# Reading nanobody mutations against Lmo1110

The target, Lmo1110 protein: MSGLTAELYELGFNCGIELEIYIQDTGIYTSLIIEGFRKGVDEPYQYDFYKQTFYPHYPNKVTVYGEHLRPSQLIERVERYFINRKKYMSERRNNT

The starting nanobody: QVQLVESGGGLAQAGGSLRLSCAASGRTSSLFAVAWFRQPPGKEREFVAAGRWNGGSTYYADSVKGRFTISRDNAKNTVYLQMNSLKPEDTAVYYCAARGFSRFSTSGEYDYWGQGTQVTVSS

Here is the predicted structure of the unmutated complex.
């Protein structure tokens, strides 16, 4: 297990393909997806981080949170997502 | 580059059971979701069930919920549709379909399709 895979596991992601696909299901229809890509075998991986709303027979909806991220930037962005998500949900609960 | 082959179709009586299989080959690790669709005689193809390729959430059309179960055998790259309490209205050609990852695709279309297997349910 790579260091990136271990860090993403700690953040709630399952590994689909080592260094290329990581997924966290957040609801019946929603997933956080991390896709890695590289320009060649010896090139470093870069990552896209996005939310997908998947309906099995309707168009998907996608919200992009980051693209072309290096591993350290990816981890920072994912951590910021969860901090902001937690703050947002707390504020909604307090305002009711 | 994924190929899907359905099998297990056939004739059943109302109230009976059948299990369909969908064998996947090729770059199956790139798949996000797998689904079953069906085309009843003289009607448009309709959604039946779907699941995540690597496990997790499952989805069912209301007409089959509680009677049909989608599952996957990870070791064999095979997806199953267990069909219980069959009704004559379940008669159709059943298709396996699969969908890969893409943040740019918002289409509801599936990328890969099998050839179909006939299910016939008699009274």
């Amino acid at each position: 297990m790579s260091g990136l895979t271990a860090e993403l596991y700690e953040l709630g992601f399952n590994c689909g393909i080592e260094l290329e696909i990581y997924i966290q299901d957040t609801g019946i229809y929603t997933s956080l997806i991390i896709e890695g890509f590289r320009k060649g075998v010896d090139e470093p991986y870069q990552y896209d981080f996005y939310k997908q709303t998947f309906y099995p027979h309707y168009p998907n909806k996608v919200t992009v949170y980051g693209e072309h991220l290096r591993p350290s930037q990816l981890i920072e962005r994912v951590e910021r997502y969860f901090i902001n998500r937690k703050k947002y949900m707390s504020e909604r609960r307090n305002n009711t | 580059q994924v190929q899907l082959v359905e099998s297990g179709g056939g004739l059943a009586q109302a109230g009976g059971s059948l299990r369909l299989s969908c064998a996947a080959s090729g770059r199956t690790s790139s798949l996000f979701a797998v689904a079953w669709f069906r085309q009843p005689p003289g009607k448009e193809r309709e959604f039946v069930a779907a699941g995540r390729w690597n496990g997790g959430s499952t989805y069912y059309a209301d007409s089959v919920k509680g009677r049909f179960t989608i599952s996957r055998d990870n070791a064999k790259n095979t997806v199953y549709l267990q069909m219980n309490s069959l009704k004559p209205e379940d008669t159709a050609v059943y298709y396996c379909a699969a969908r890969g990852f893409s943040r740019f695709s918002t289409s509801g279309e599936y990328d890969y399709w099998g050839q179909g297997t006939q299910v016939t349910v008699s009274s």

The site spans target strands carrying hydrophobic I21, I23 and I33 and acidic D25 and D48, plus loops around I28, E67 and F54 to N60. Numbering runs sequentially along each chain, not by an antibody scheme. All structures and binding effects here are computed, not measured. Each mutant alters the running best, initially the starting nanobody.

## G to A at position 56, F to I at 101, F to R at 104, S to G at 107

Would swapping the running best for this mutant improve binding?

Prediction: Yes, an improvement, and it becomes the running best. In CDR3, R104 forms a salt bridge with target D48 where phenylalanine had no lasting contact, while I101 stays against target I21 and I33. In CDR2, A56 reaches target I28. The added charge pair may help, but no mutation is tested alone.

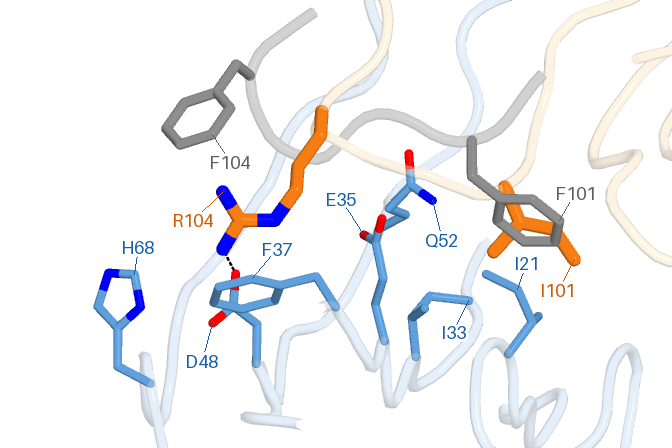
F to I at 101 and F to R at 104 near target I21, I33 and D48, with old side chains gray, new ones orange and target residues blue. Here and below, any dashes link polar atoms that lie close in one sampled model; the discussion ignores those that don't recur across predictions.

## R to Q at position 52

Does this mutant hold the target more tightly?

Prediction: Seemingly not; its grip loosens sharply, and it cannot be placed reliably. CDR2's R52 makes a salt bridge with target D25, hydrogen-bonds to S31 and rests against F54. Shorter, neutral glutamine cannot supply that charge pair, which probably anchors the loop.

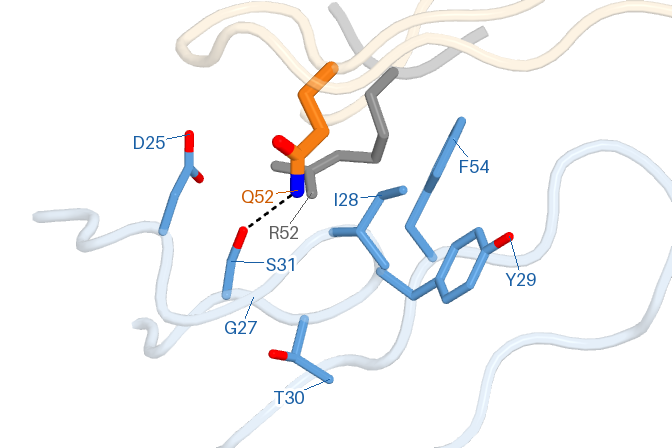
R to Q at 52 near target D25, S31 and F54.

## S to N at position 30, F to N at 32, Y to F at 59, R to K at 99

Is this a stronger binder than the running best, or a weaker one?

Prediction: A weaker one. In CDR1, N32 trades an aromatic ring's contacts with target I23, Q52, F54 and N60 for a hydrogen bond to Q52. Binder F59 and K99 largely preserve their predecessors' contacts, so the lost ring is a plausible, unproven cause.

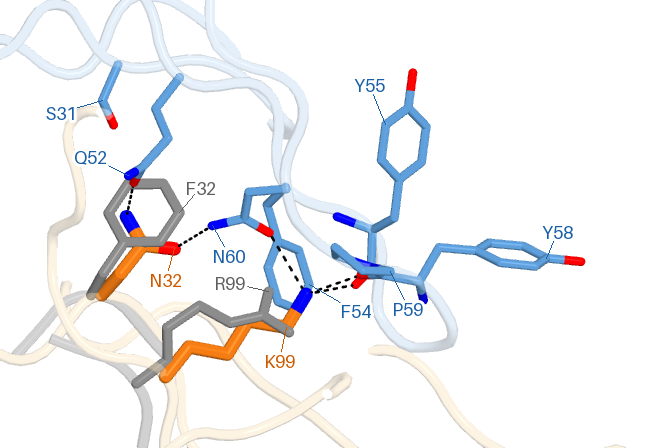
R to K at 99 and F to N at 32 near target Q52, F54 and N60.

## R to N at position 27, R to H at 52, N to H at 54, R to N at 104

Before this goes on an order sheet, does it hurt binding?

Prediction: Yes, binding suffers badly, with no dependable placement. The three replaced arginines pair with target E20, D25 and D48, and binder N54 also hydrogen-bonds to D25. Stripping positive charge from this acidic surface likely explains the loss.

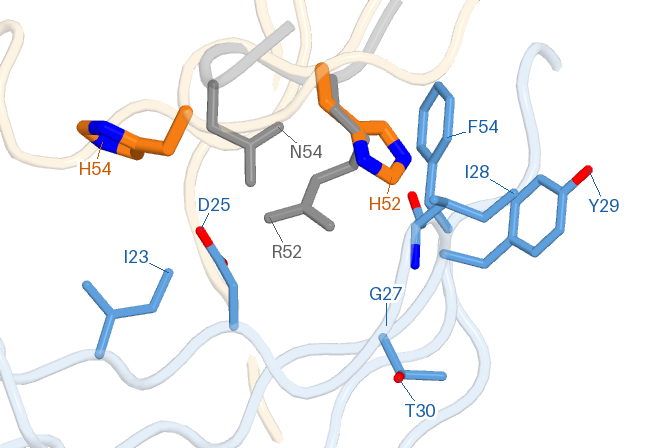
R to H at 52 and N to H at 54 near target D25, with the mutant laid onto the earlier pose.

## R to K at position 99, Y to R at 110

Is binding lost?

Prediction: Yes, it declines steeply, and the binding mode is unresolved. CDR3's Y110 lies against target P56 and hydrogen-bonds to its backbone. Since K99 kept arginine's hydrogen bonds earlier, suspicion falls on replacing this ring with a flexible charge.

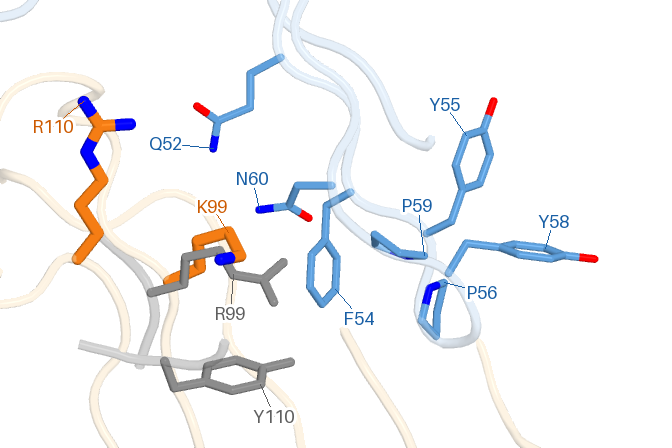
R to K at 99 and Y to R at 110 near target Y55, P56 and N60.

## F to Y at position 32

Would this mutant be an upgrade?

Prediction: Yes, and it becomes the running best. The ring stays against target I23, Q52 and F54, while the new hydroxyl hydrogen-bonds to target S31. Adding a polar contact while keeping most of the packing probably accounts for the gain.

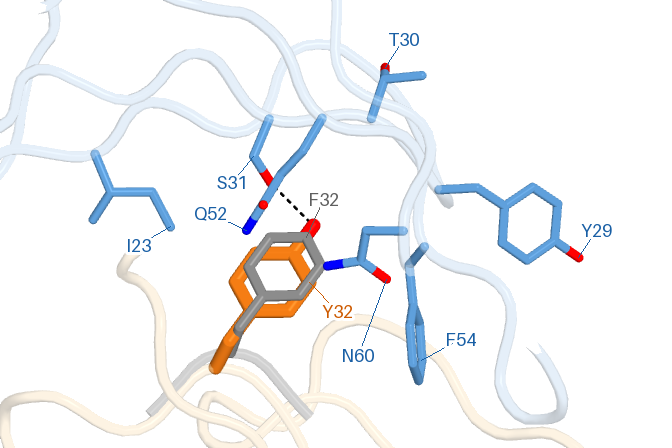
F to Y at 32 near target S31, Q52 and F54.

## R to W at position 103

Does this mutant grip more tightly?

Prediction: Seemingly not; its grip loosens. In CDR3, tryptophan covers target Y50, V62 and V64 and hydrogen-bonds to D48, but gives up arginine's salt bridges with D48 and E67. Charge apparently matters more here than bulk.

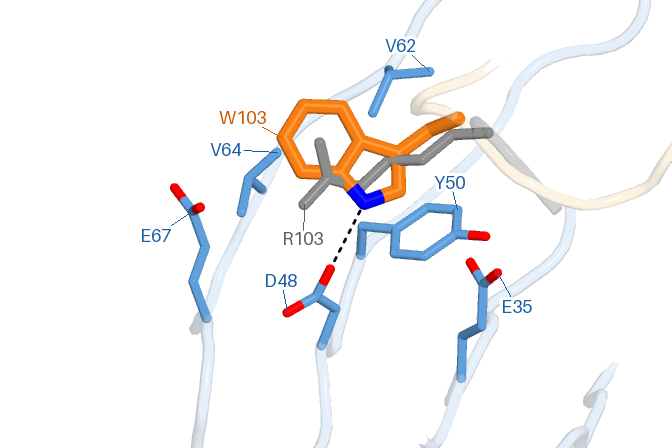
R to W at 103 near target D48, Y50 and E67.

## G to V at position 51, R to I at 52, R to L at 99, E to V at 109

Which describes this mutant, stronger or weaker?

Prediction: Much weaker, with a shifted pose. Binder I52 and L99 touch target F54 but lose the salt bridge to D25 and the hydrogen bonds to Y55, Y58 and N60. Binder V109 leaves target H57 and Y58. Hydrophobic contact seems a poor substitute for this polar network.

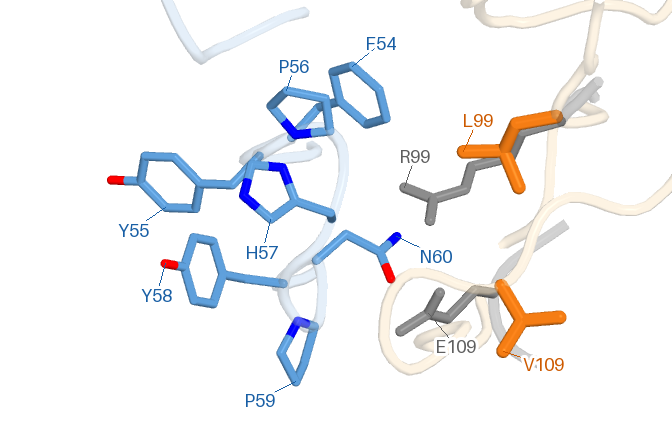
R to L at 99 and E to V at 109 near target F54, H57, Y58 and N60.

## L to I at position 31, Y to F at 32, R to E at 99, T to I at 106

Would this combination hurt binding?

Prediction: No, it helps, and it becomes the running best. The nanobody shifts: F32 meets target Q52, T53 and F54, E99 hydrogen-bonds to target Q52, and I106 gains contact with target P59. Binder I31 stays uninvolved. The new fit may offset the hydrogen bonds lost with Y32 and R99, though credit cannot be divided.

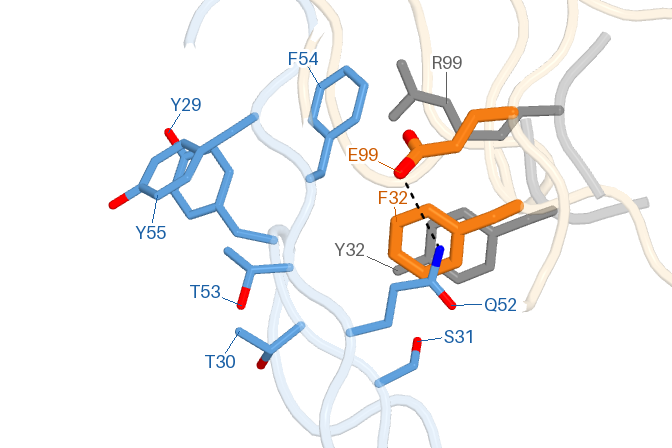
Y to F at 32 and R to E at 99 near target Q52, T53 and F54.

## I to V at position 101, S to R at 102

Is binding lost here?

Prediction: Yes, heavily. Smaller V101 keeps target I33 but loses I23. Binder R102 pairs with target D48 and E67, yet its neighbor R103 loses contact with target Y50. The two arginines may compete for one acidic patch.

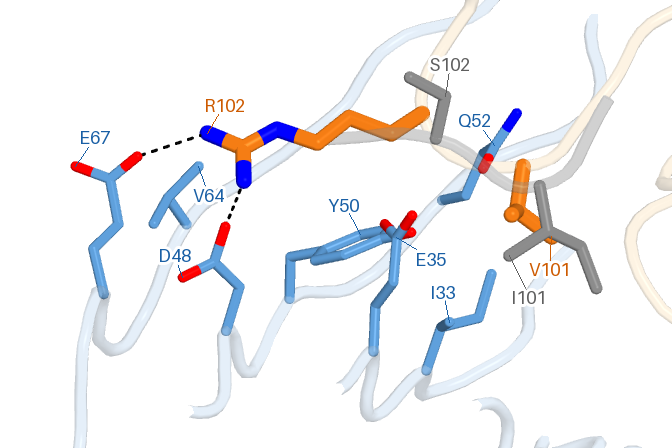
S to R at 102 and I to V at 101 near target I33, D48 and E67.

## R to H at position 27, R to W at 103, G to S at 107, Y to W at 110

Would adopting this mutant improve binding?

Prediction: No, a large setback. Binder positions 27 and 103 lose their salt bridges to target E20 and E67, and neither S107 nor W110 finds a steady partner. W103, already unfavorable alone, probably contributes.

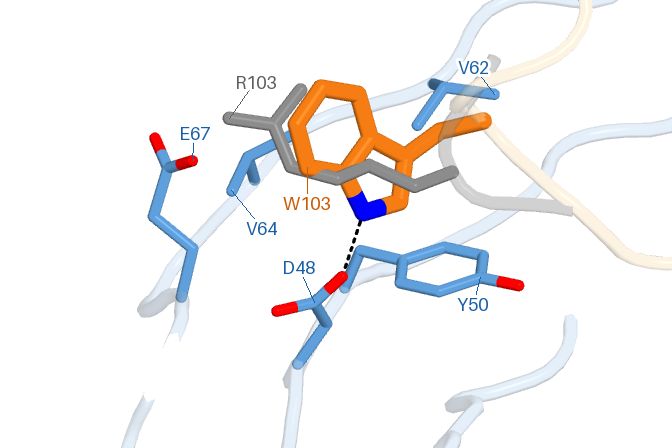
R to W at 103 near target Y50, V64 and E67.

## S to N at position 30, T to M at 58, I to N at 106, Y to M at 110

Does this mutant hold on better?

Prediction: Seemingly not; its grip loosens greatly. Binder position 106 loses its hydrophobic contact with target P59, and CDR2 loses contacts with target I28, Y29 and F54. The other three replaced residues only graze the target, so their contacts explain little.

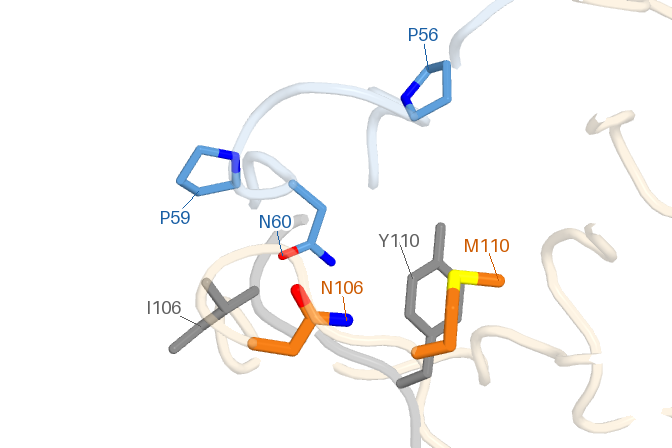
I to N at 106 and Y to M at 110 near target P56, P59 and N60.

## A to V at position 33, Y to G at 110

Is this mutant stronger or weaker?

Prediction: Far weaker, and its placement is uncertain. CDR1's A33 sits against target F54, where valine may be too large. Y110 only brushes target P56, but its ring might support CDR3's shape.

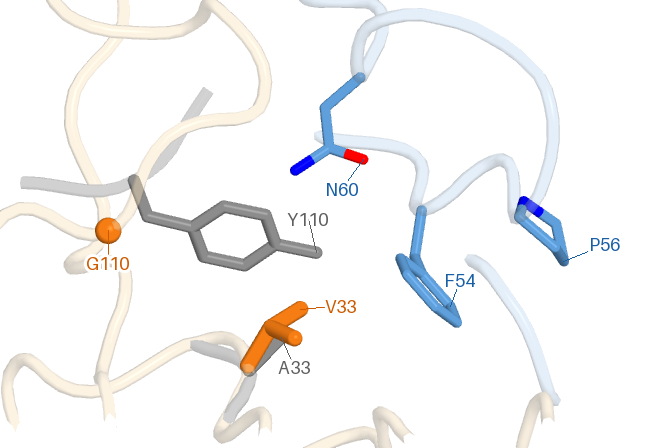
A to V at 33 and Y to G at 110 near target F54 and P56.

## G to A at position 107, G to A at 108

Before ordering this pair, should we expect harm?

Prediction: Yes, binding suffers. These CDR3 glycines make backbone hydrogen bonds with target N60 and Y55. Both bonds disappear, although A108 touches target H57 and Y58. The added methyl groups may disturb the close fit between backbones.

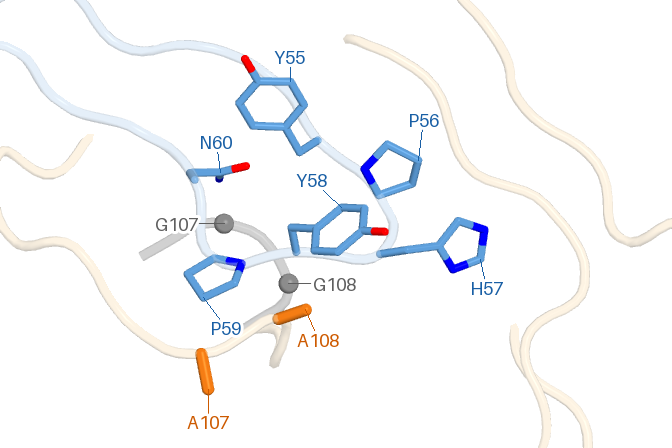
G to A at 107 and 108 near target Y55, H57, Y58 and N60.

## G to V at position 51, R to W at 103, I to H at 106, G to T at 107

Does binding fall?

Prediction: Yes, sharply. Binder W103 again forfeits the salt bridge to target E67, H106 leaves target P59, and T107 loses the backbone bond to target N60. CDR3 thus appears loosened at several points.

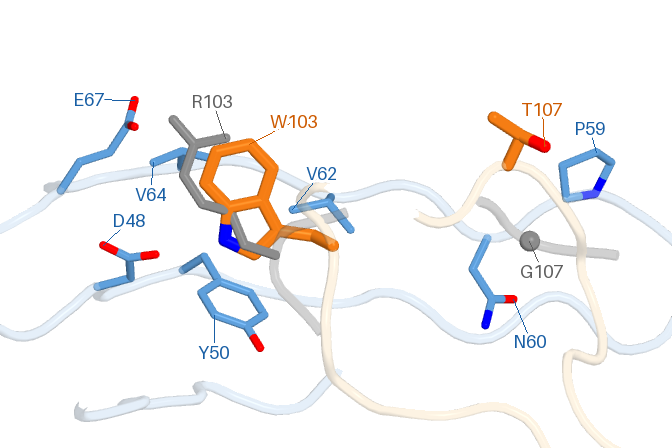
R to W at 103 and G to T at 107 near target Y50, N60 and E67.

## G to V at position 51, R to Y at 52, S to M at 57, G to E at 107

Would this mutant improve on the running best?

Prediction: No, a major setback, with no trustworthy pose. Binder Y52 cannot make the salt bridge to target D25, and methionine lacks the hydroxyl with which binder S57 bonds to target I28's backbone. Losing R52 may be enough, as it was alone.

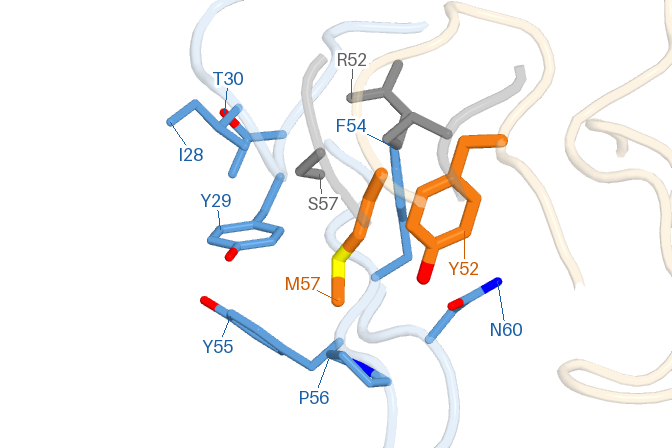
R to Y at 52 and S to M at 57 near target I28, Y29 and F54.

## F to Y at position 32, S to R at 105, I to Y at 106, G to D at 107

Is this mutant's grip tighter?

Prediction: Seemingly not; it is far looser. Binder Y32 regains its bond to target S31, but positions 105 and 107 lose bonds to target Q52 and N60, and Y106 contacts target V62 instead of P59. Since Y32 helped earlier, the bulkier CDR3 is the likelier cause.

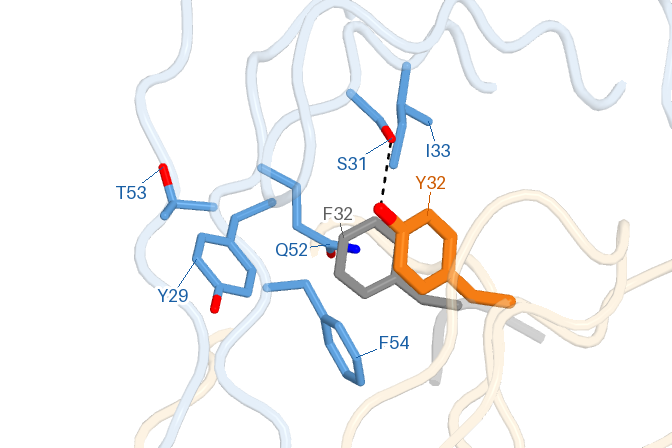
F to Y at 32 near target S31, Q52 and F54.

## A to S at position 56, G to S at 107

Is this a stronger binder or a weaker one?

Prediction: A stronger binder, and the new running best. S56 keeps contact with target I28 and adds a hydrogen bond to its backbone, while binder S57 loses its own. S107 touches target Y58 and bonds to N60's backbone. Small hydroxyl groups seem to suit these exposed backbones, although S107 appeared in an unfavorable combination earlier.

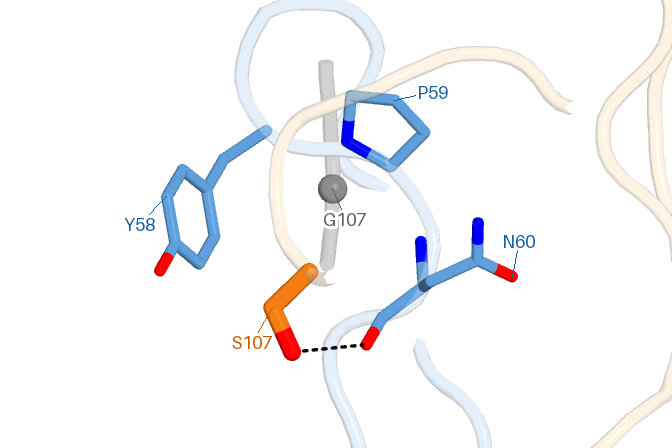
G to S at 107 near target Y58, P59 and N60, with the old binder laid onto the new pose.

## What the target wants

That last mutant is the overall best, predicted to bind far better than the start: QVQLVESGGGLAQAGGSLRLSCAASGRTSSIFAVAWFRQPPGKEREFVAAGRWNGSSTYYADSVKGRFTISRDNAKNTVYLQMNSLKPEDTAVYYCAAEGISRRSISGEYDYWGQGTQVTVSS

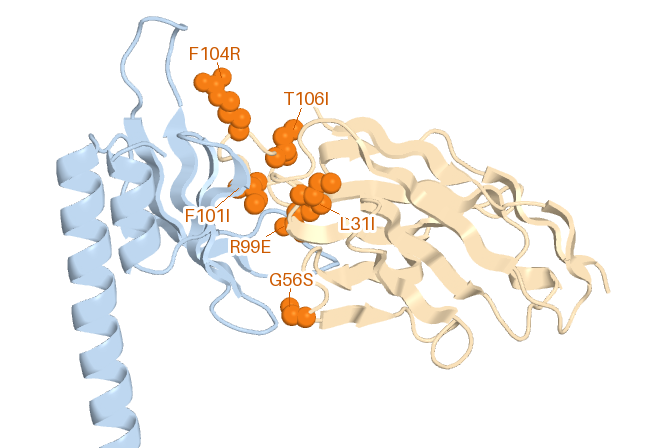
The final complex, target pale blue and binder pale orange, with side chains that differ from the start as orange spheres.

The predictions favor arginine at binder position 52, facing target D25, and at 103, facing target D48 and E67. Single mutations support both. Binder R27 adds a salt bridge to target E20.

Around target F54, they favor an aromatic ring at binder position 32 and, less certainly, a small residue at 33. Binder I101 covers the target's I21, I23 and I33, while Y59 and Y110 flank its P56 loop. Along the target's loop backbones, the favored designs carry serine at binder position 56, glycine or serine at 107 and glycine at 108, with E99 reaching target Q52 and N60.

The predictions argue against replacing the anchoring arginines. With weaker evidence, from combined mutations, they also discourage another arginine at 102, removing Y110, or putting anything larger than serine at 107.